# Side-chain replacements in a minibinder against a papain-family peptidase

The target is a peptidase C1A papain C-terminal domain-containing protein.

Target sequence: MANGGLEATATYGAYRNAPDYCHFNAENAIGAMTGFVNVTSVAALNDALATVGPLSVSIDATRPSFYFYQGGYYDDVGCKSDPDSLDHSVLAVGVTTHNGQKYTLVKNSWSTHWGEDGYVKISQKDNLCGVATAATYPVLVK

Starting binder sequence: SLEELERELAEIKRNSPDDPRAIWAILAEYLRELAKEDPEGYREALAGFRRNYRAVFGEDFQN

Predicted complex (target, then binder):
């Protein structure tokens, strides 16, 4: 089963288009007001990743399986999605598909030695780990 | 039990993650219980635990 090429293509395409806008916005925002757009569903998260760029998300990172994660497709059904269970802020950077199931590509802040060079693929089934519960991206106001 | 250790970890994370050694001690207990219930899953989890423990503490985990 050869999933790597398809996943990399989908992830890279969306990510490459977004960073140019984020880079320009960061430089312009030094003296400007910054607002935020809330994203509150998996479908809206996927649309924003494709059209805007990376999003700030909060997740449930309390599962032992998350601490032990070395790579692959993370789908611990015990990972909670309610707002009170989210304990860790990270960056959603892409979406990939494996065997018909969508996964959010997330950059974790724990070290490049954790996961897949510091990244994890979290299943989107039932909004696992709450990736779409409190997602936001910045915009310049005015 | 595994479920009890999962709850304990979540409580420590919620209350204060000021001492990573407490978190890693619970994870070590979780691994010992996992070895009894799922030896194949244990080997995979142990590899991740050892890698991440070394990253946090600068030394290899010893039982």
């Amino acid at each position: 089963m050869a999933n790597g090429g398809l996943e990399a293509t989908a992830t890279y395409g969306a990510y490459r288009n977004a960073p140019d806008y984020c880079h320009f916005n960061a430089e312009n925002a030094i003296g400007a007001m910054t607002g935020f757009v809330n994203v509150t569903s998996v479908a809206a998260l996927n649309d924003a990743l494709a059209t805007v760029g990376p999003l700030s998300v909060s997740i449930d990172a309390t599962r032992p399986s998350f601490y032990f994660y070395q790579g692959g497709y993370y789908d611990d059904v015990g990972c909670k999605s309610d707002p009170d269970s989210l304990d860790h802020s990270v960056l959603a950077v892409g979406v990939t598909t494996h065997n018909g199931q969508k996964y959010t590509l997330v950059k974790n802040s724990w070290s490049t030695h954790w996961g897949e060079d510091g990244y994890v693929k979290i299943s989107q089934k039932d909004n696992l780990c709450g990736v779409a519960t409190a997602a936001t991206y910045p915009v310049l106001v005015k | 039990s595994l479920e009890e250790l999962e709850r304990e970890l979540a409580e420590i994370k919620r209350n204060s993650p000021d001492d990573p050694r407490a978190i890693w001690a619970i994870l070590a207990e979780y691994l010992r219980e996992l070895a009894k219930e799922d030896p194949e899953g244990y080997r995979e989890a142990l590899a991740g635990f050892r890698r991440n423990y070394r990253a946090v503490f600068g030394e290899d985990f010893q039982n």

All structures and binding outcomes here are computed predictions, and none has been measured.

## Step 1. Position 27

Changing binder leucine 27 to tyrosine gives a far poorer predicted binder, with no reliable pose. Leu27, in helix 2, rests against target Pro64, Tyr67 and Phe68. This hydrophobic patch probably cannot accommodate a larger ring with a polar hydroxyl.

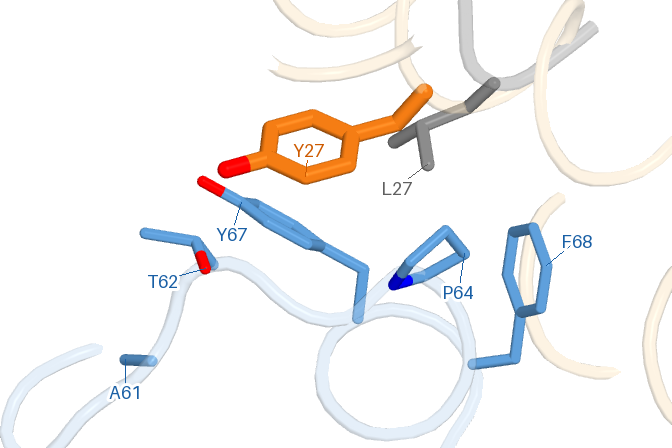
Leucine 27 to tyrosine, overlaid on the baseline pose, with the old side chain gray, the new one orange and target residues, including Pro64, Tyr67 and Phe68, blue. Dashes in these pictures mark polar contacts in a single prediction; the text goes by what most predictions agree on, which may be fewer bonds.

## Step 2. Positions 6 and 45

With glutamate 6 to glutamine and alanine 45 to arginine, predicted affinity is lower. In helix 1, Glu6's salt bridge to target Arg63 becomes a neutral hydrogen bond, while Arg45, in helix 3, touches target Phe68 as alanine did. The lost charge pairing is a plausible cause, though either replacement could be responsible.

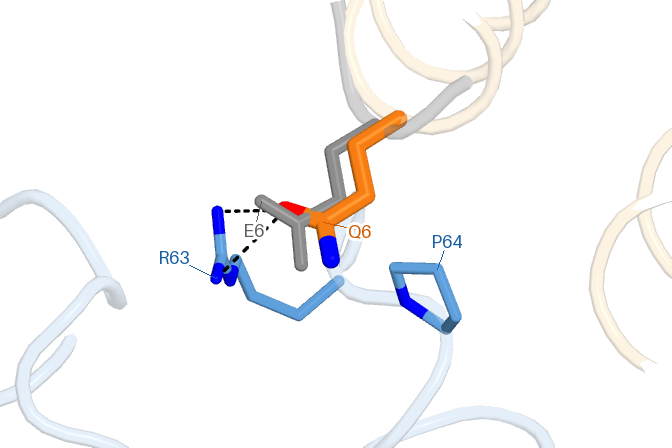
Glutamate 6 to glutamine, beside target Arg63 and Pro64.

## Step 3. Positions 9, 31 and 45

A variant combining leucine 9 to arginine, leucine 31 to isoleucine and alanine 45 to glycine scores far below the baseline. It has no dependable pose. Leu9 normally covers target Pro64 and Tyr67, while Leu31 and Ala45 meet target Phe68. Charge on a nonpolar surface, altered branching and a helix-loosening glycine could each contribute.

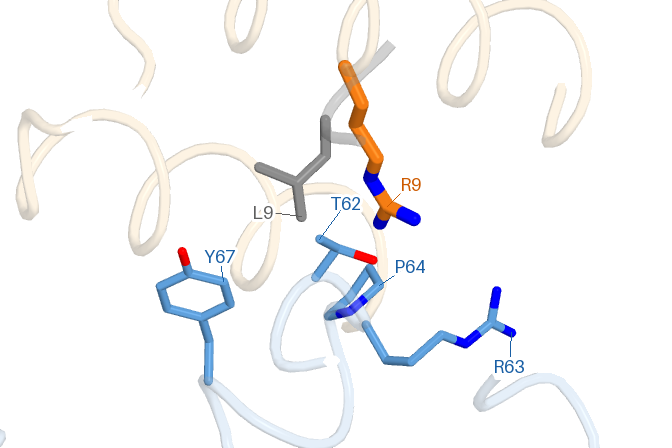
Leucine 9 to arginine, overlaid on the baseline pose near target Pro64 and Tyr67.

## Step 4. Positions 30 and 52

Replacing tyrosine 30 with arginine and asparagine 52 with methionine is predicted to be severely damaging. The binder's placement becomes uncertain. Tyr30 lies against target Pro64 and Phe68, and Asn52 touches target Trp114 and hydrogen-bonds to the backbone of target Tyr67. Arginine lacks the ring and methionine the amide, so either loss may matter.

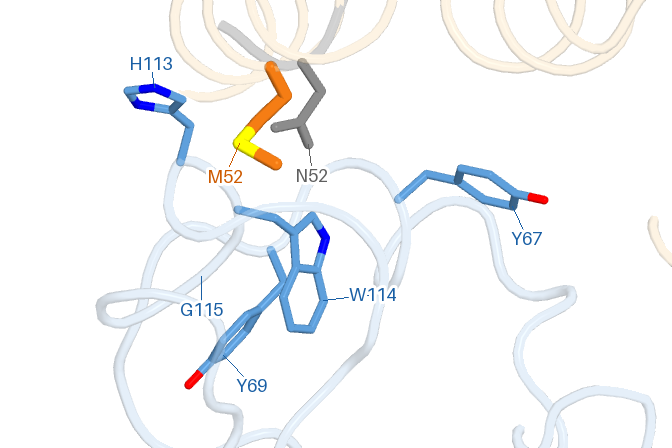
Asparagine 52 to methionine, overlaid on the baseline pose near target Tyr67, Tyr69 and Trp114.

## Step 5. Positions 9 and 13

After leucine 9 to alanine and lysine 13 to tyrosine, the design is expected to be a much weaker binder. No convincing pose emerges. Alanine offers little cover for target Pro64 and Tyr67. Lys13 contacts target Thr62, hydrogen-bonds to Tyr67 and forms a salt bridge with Asp87, a pairing that tyrosine cannot reproduce.

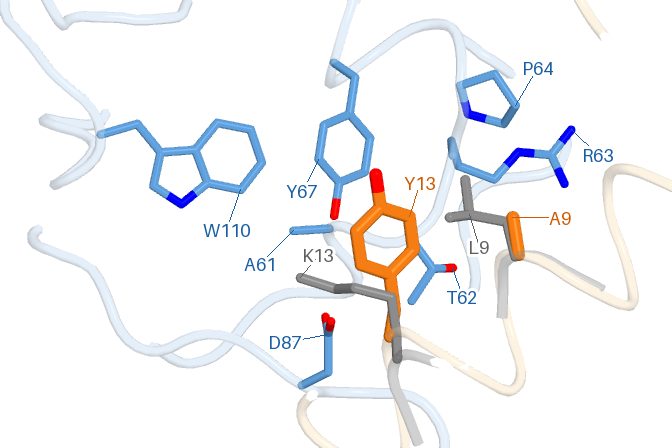
Lysine 13 to tyrosine and leucine 9 to alanine, overlaid on the baseline pose near target Pro64, Tyr67 and Asp87.

## Step 6. Position 10

Alanine 10 to aspartate, on its own, leaves predicted affinity far lower. The methyl group of Ala10 sits against target Thr62, whereas the variant cannot be placed reliably. Burying a carboxylate there is probably costly. The starting design remains the baseline.

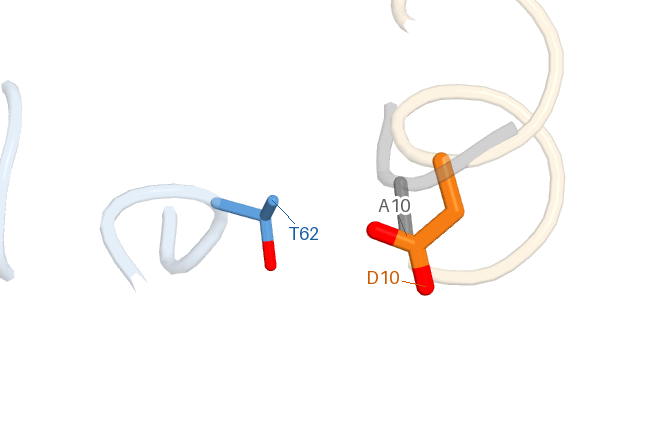
Aspartate replacing alanine 10, overlaid on the baseline pose beside target Thr62.

## Step 7. Positions 13 and 19

Lysine 13 to histidine with aspartate 19 to asparagine scores above the baseline, and both are carried forward. His13 fits against target Ala61, Thr62 and Asp87 and hydrogen-bonds to Tyr67 and Asp87. It gives up lysine's salt bridge, but binder Arg14 now forms one with Asp87. This shared arrangement may explain the gain, although loop residue 19, without lasting target contact, could act indirectly.

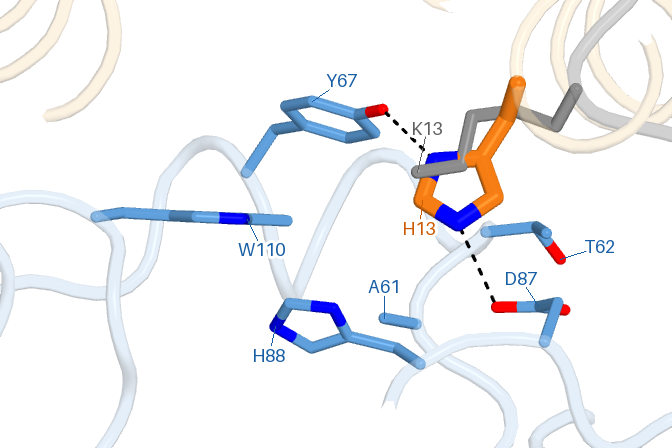
Lysine 13 to histidine, among target Ala61, Thr62, Tyr67 and Asp87.

## Step 8. Positions 10 and 49

Alanine 10 to asparagine together with phenylalanine 49 to glutamine yields a much poorer predicted binder. Its pose is unresolved. Both replacements put polar amides where nonpolar groups met the target, at Thr62 and Phe68 respectively. Their separate costs are unknown.

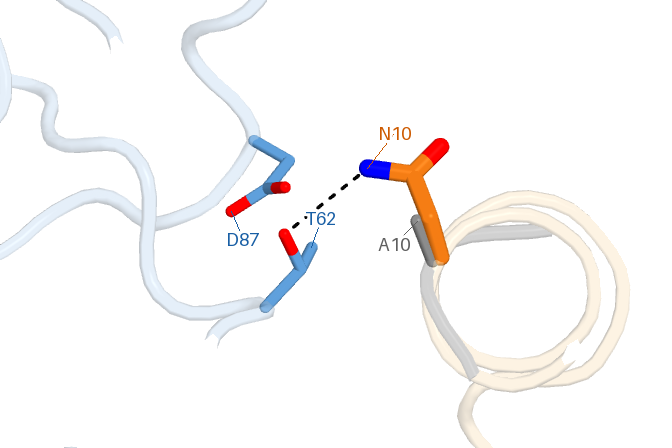
Alanine 10 to asparagine, near target Thr62 and Asp87.

## Step 9. Position 31

The single replacement of leucine 31 with phenylalanine is predicted to be highly damaging. Leu31, in helix 2, adjoins target Phe68, and the variant has no trustworthy pose. Since both side chains are hydrophobic, the likely problem is the size and shape of the ring.

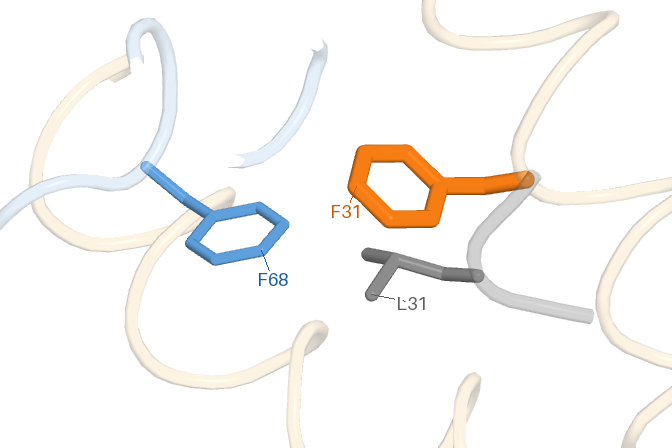
Leucine 31 to phenylalanine, beside target Phe68.

## Step 10. Positions 10, 12 and 57

Predicted affinity is higher with alanine 10 to valine, isoleucine 12 to alanine and phenylalanine 57 to leucine, and all three enter the baseline. Val10 keeps the contact with target Thr62, offering more nonpolar surface, while positions 12 and 57 make no sustained target contact.

Binder Trp24 gains contact with target Phe68. His13 leaves target Ala61 and moves its hydrogen bond from the side chain of Asp87 to its backbone, and Arg14 switches from the backbone of target Ser85 to that of Asp84. No single replacement can be credited.

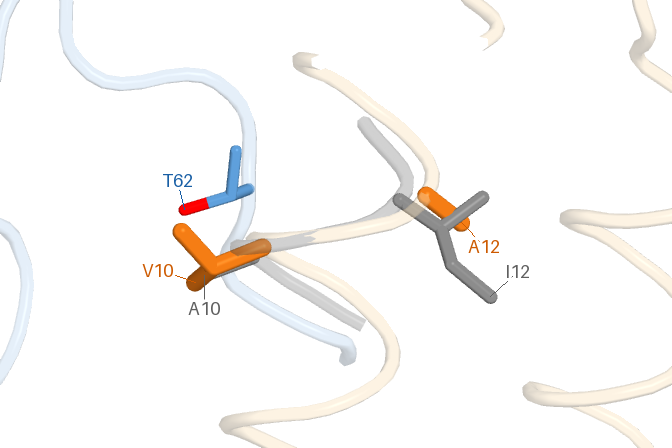
Alanine 10 to valine and isoleucine 12 to alanine, with target Thr62.

## Step 11. Position 43

Arginine 43 to glutamate is predicted to be advantageous and joins the baseline. Neither side chain, in helix 3, engages the target consistently. Binder Leu31 regains contact with target Phe68, while Arg51 loses a hydrogen bond to the backbone of target Gln70. These shifts do not clearly explain the gain.

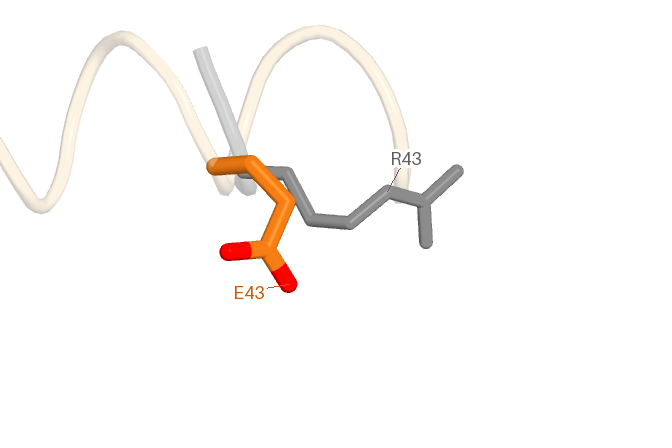
Arginine 43 to glutamate, with no target residue close enough to be drawn.

## Step 12. Positions 6, 23 and 48

The combination of glutamate 6 to glutamine, isoleucine 23 to leucine and glycine 48 to serine scores far below the baseline. No pose is well supported. Gln6 cannot form the salt bridge to target Arg63, and Leu23 reshapes a side chain that rests on target Tyr67. Gly48 only grazes target Phe68 and Gln70, but serine might crowd them.

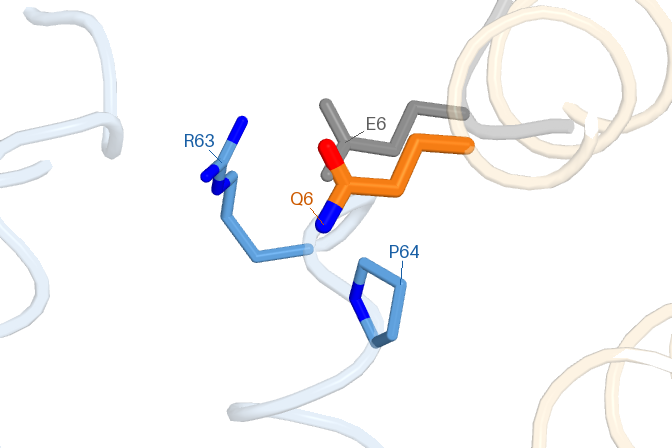
Glutamine in place of glutamate 6, near target Arg63 and Pro64.

## Step 13. Positions 6, 9 and 13

Glutamate 6 to histidine, leucine 9 to glutamate and histidine 13 to arginine make a far weaker predicted binder. The pose nevertheless remains defined. His6 trades the salt bridge with target Arg63 for hydrogen bonds to Thr62. Glu9 leaves target Pro64 and hydrogen-bonds to Tyr67, while Arg13 keeps a bond to Tyr67 and forms a salt bridge with Asp87. The new polar contacts apparently fail to repay the lost charge pair and hydrophobic cover.

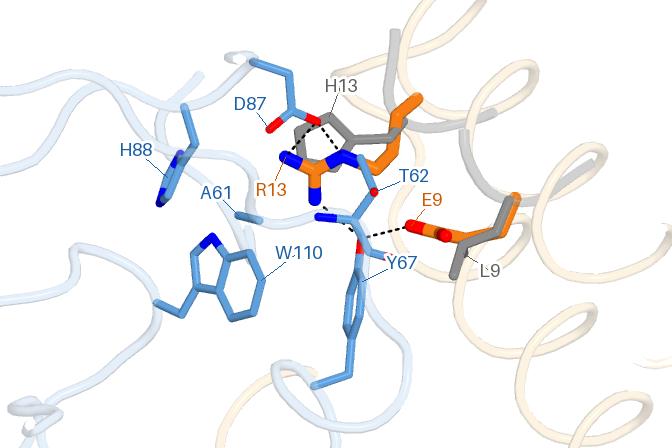
Histidine 13 to arginine and leucine 9 to glutamate, with the old binder overlaid on the new pose near target Thr62, Tyr67 and Asp87.

## Step 14. Position 13

With histidine 13 to tryptophan alone, predicted affinity is much lower. Trp13 still touches target Thr62 and Asp87 and bonds to the Asp87 backbone, but the hydrogen bond to target Tyr67 disappears. Histidine's compact ring, with two nitrogens, seems able to bridge partners that the bulkier indole cannot.

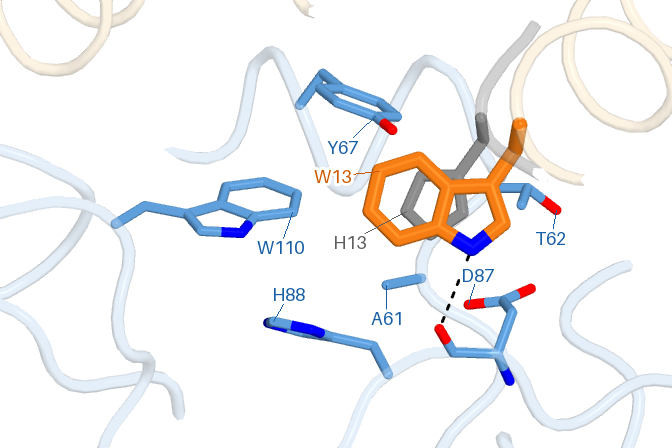
Histidine 13 to tryptophan, among target Thr62, Tyr67 and Asp87.

## Step 15. Positions 6 and 9

Changing glutamate 6 to glutamine and leucine 9 to glutamine produces a poorer predicted binder. Gln6 stays against target Pro64 but loses Arg63. Gln9 exchanges leucine's contacts with target Pro64 and Tyr67 for a hydrogen bond to the Thr62 backbone. Binder His13 regains contact with target Ala61 and its bond to the Asp87 side chain, apparently without compensating.

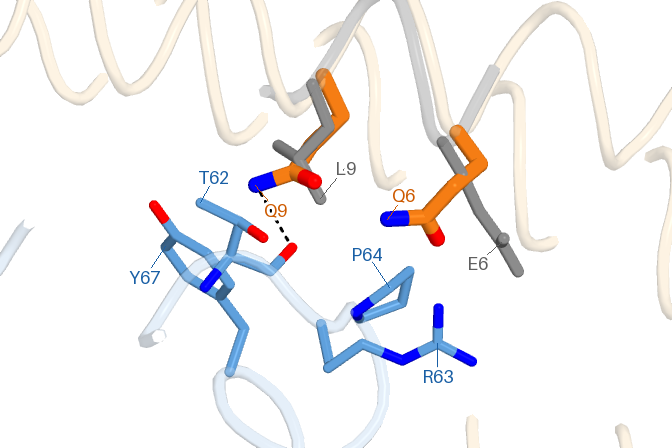
Leucine 9 to glutamine and glutamate 6 to glutamine, near target Thr62, Arg63, Pro64 and Tyr67.

## Step 16. Positions 13, 24 and 52

Histidine 13 to serine, tryptophan 24 to leucine and asparagine 52 to glutamate together score far below the baseline. The complex has no reliable arrangement. Serine is probably too short to link target Tyr67 and Asp87, and leucine offers Tyr67 and Phe68 less surface than Trp24. Glutamate lacks the hydrogen-bond donor of Asn52, which binds the backbone of target Tyr67 and Tyr69.

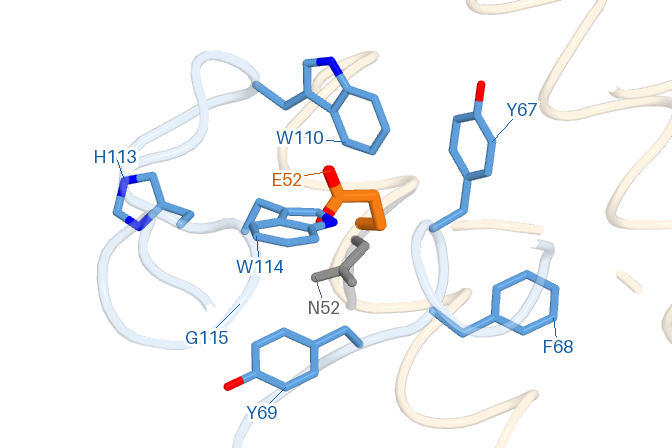
Asparagine 52 to glutamate, overlaid on the baseline pose near target Tyr67, Tyr69 and Trp114.

## The resulting design and the target's preferences

The best design is the baseline reached in step 11, which carries Val10, Ala12, His13, Asn19, Glu43 and Leu57. It has a confidently modelled interface and is expected to be a far stronger binder than the start.

Final binder sequence: SLEELERELVEAHRNSPDNPRAIWAILAEYLRELAKEDPEGYEEALAGFRRNYRAVLGEDFQN

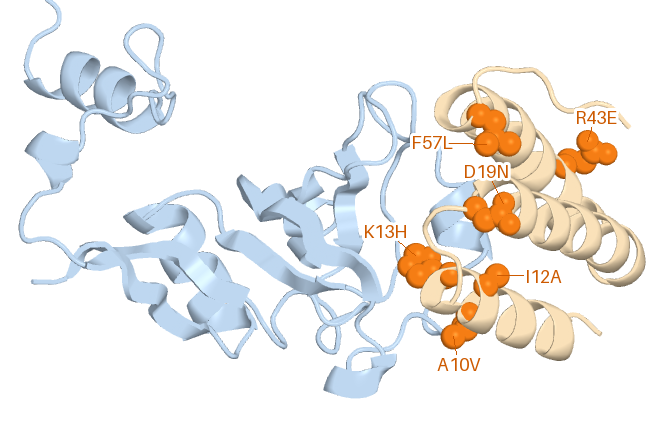
The final complex, with the target pale blue, the binder pale orange and side chains that differ from the start as orange spheres.

The predictions favor close-fitting hydrophobic cover over target Pro64, Tyr67 and Phe68, supplied by binder Leu9, Ile23, Trp24, Leu27, Tyr30, Leu31, Ala45 and Phe49. Beside target Thr62, they favor a small nonpolar residue at position 10.

Around this core, the preferred designs have an acidic residue 6 opposite target Arg63, and a histidine 13 linking target Tyr67 and Asp87, with Arg14 alongside. They also keep Asn52 bonded to the backbone of target Tyr67 and Tyr69, and Arg51 to that of His113 and Gly115. Away from the interface, glutamate is favored over arginine at position 43.

The clearest replacements to avoid, each predicted to be damaging alone, are tyrosine at 27, phenylalanine at 31, tryptophan at 13 and aspartate at 10. Polar residues at 9 and loss of the charge at 6 also appear unfavorable, although they were examined only alongside other replacements.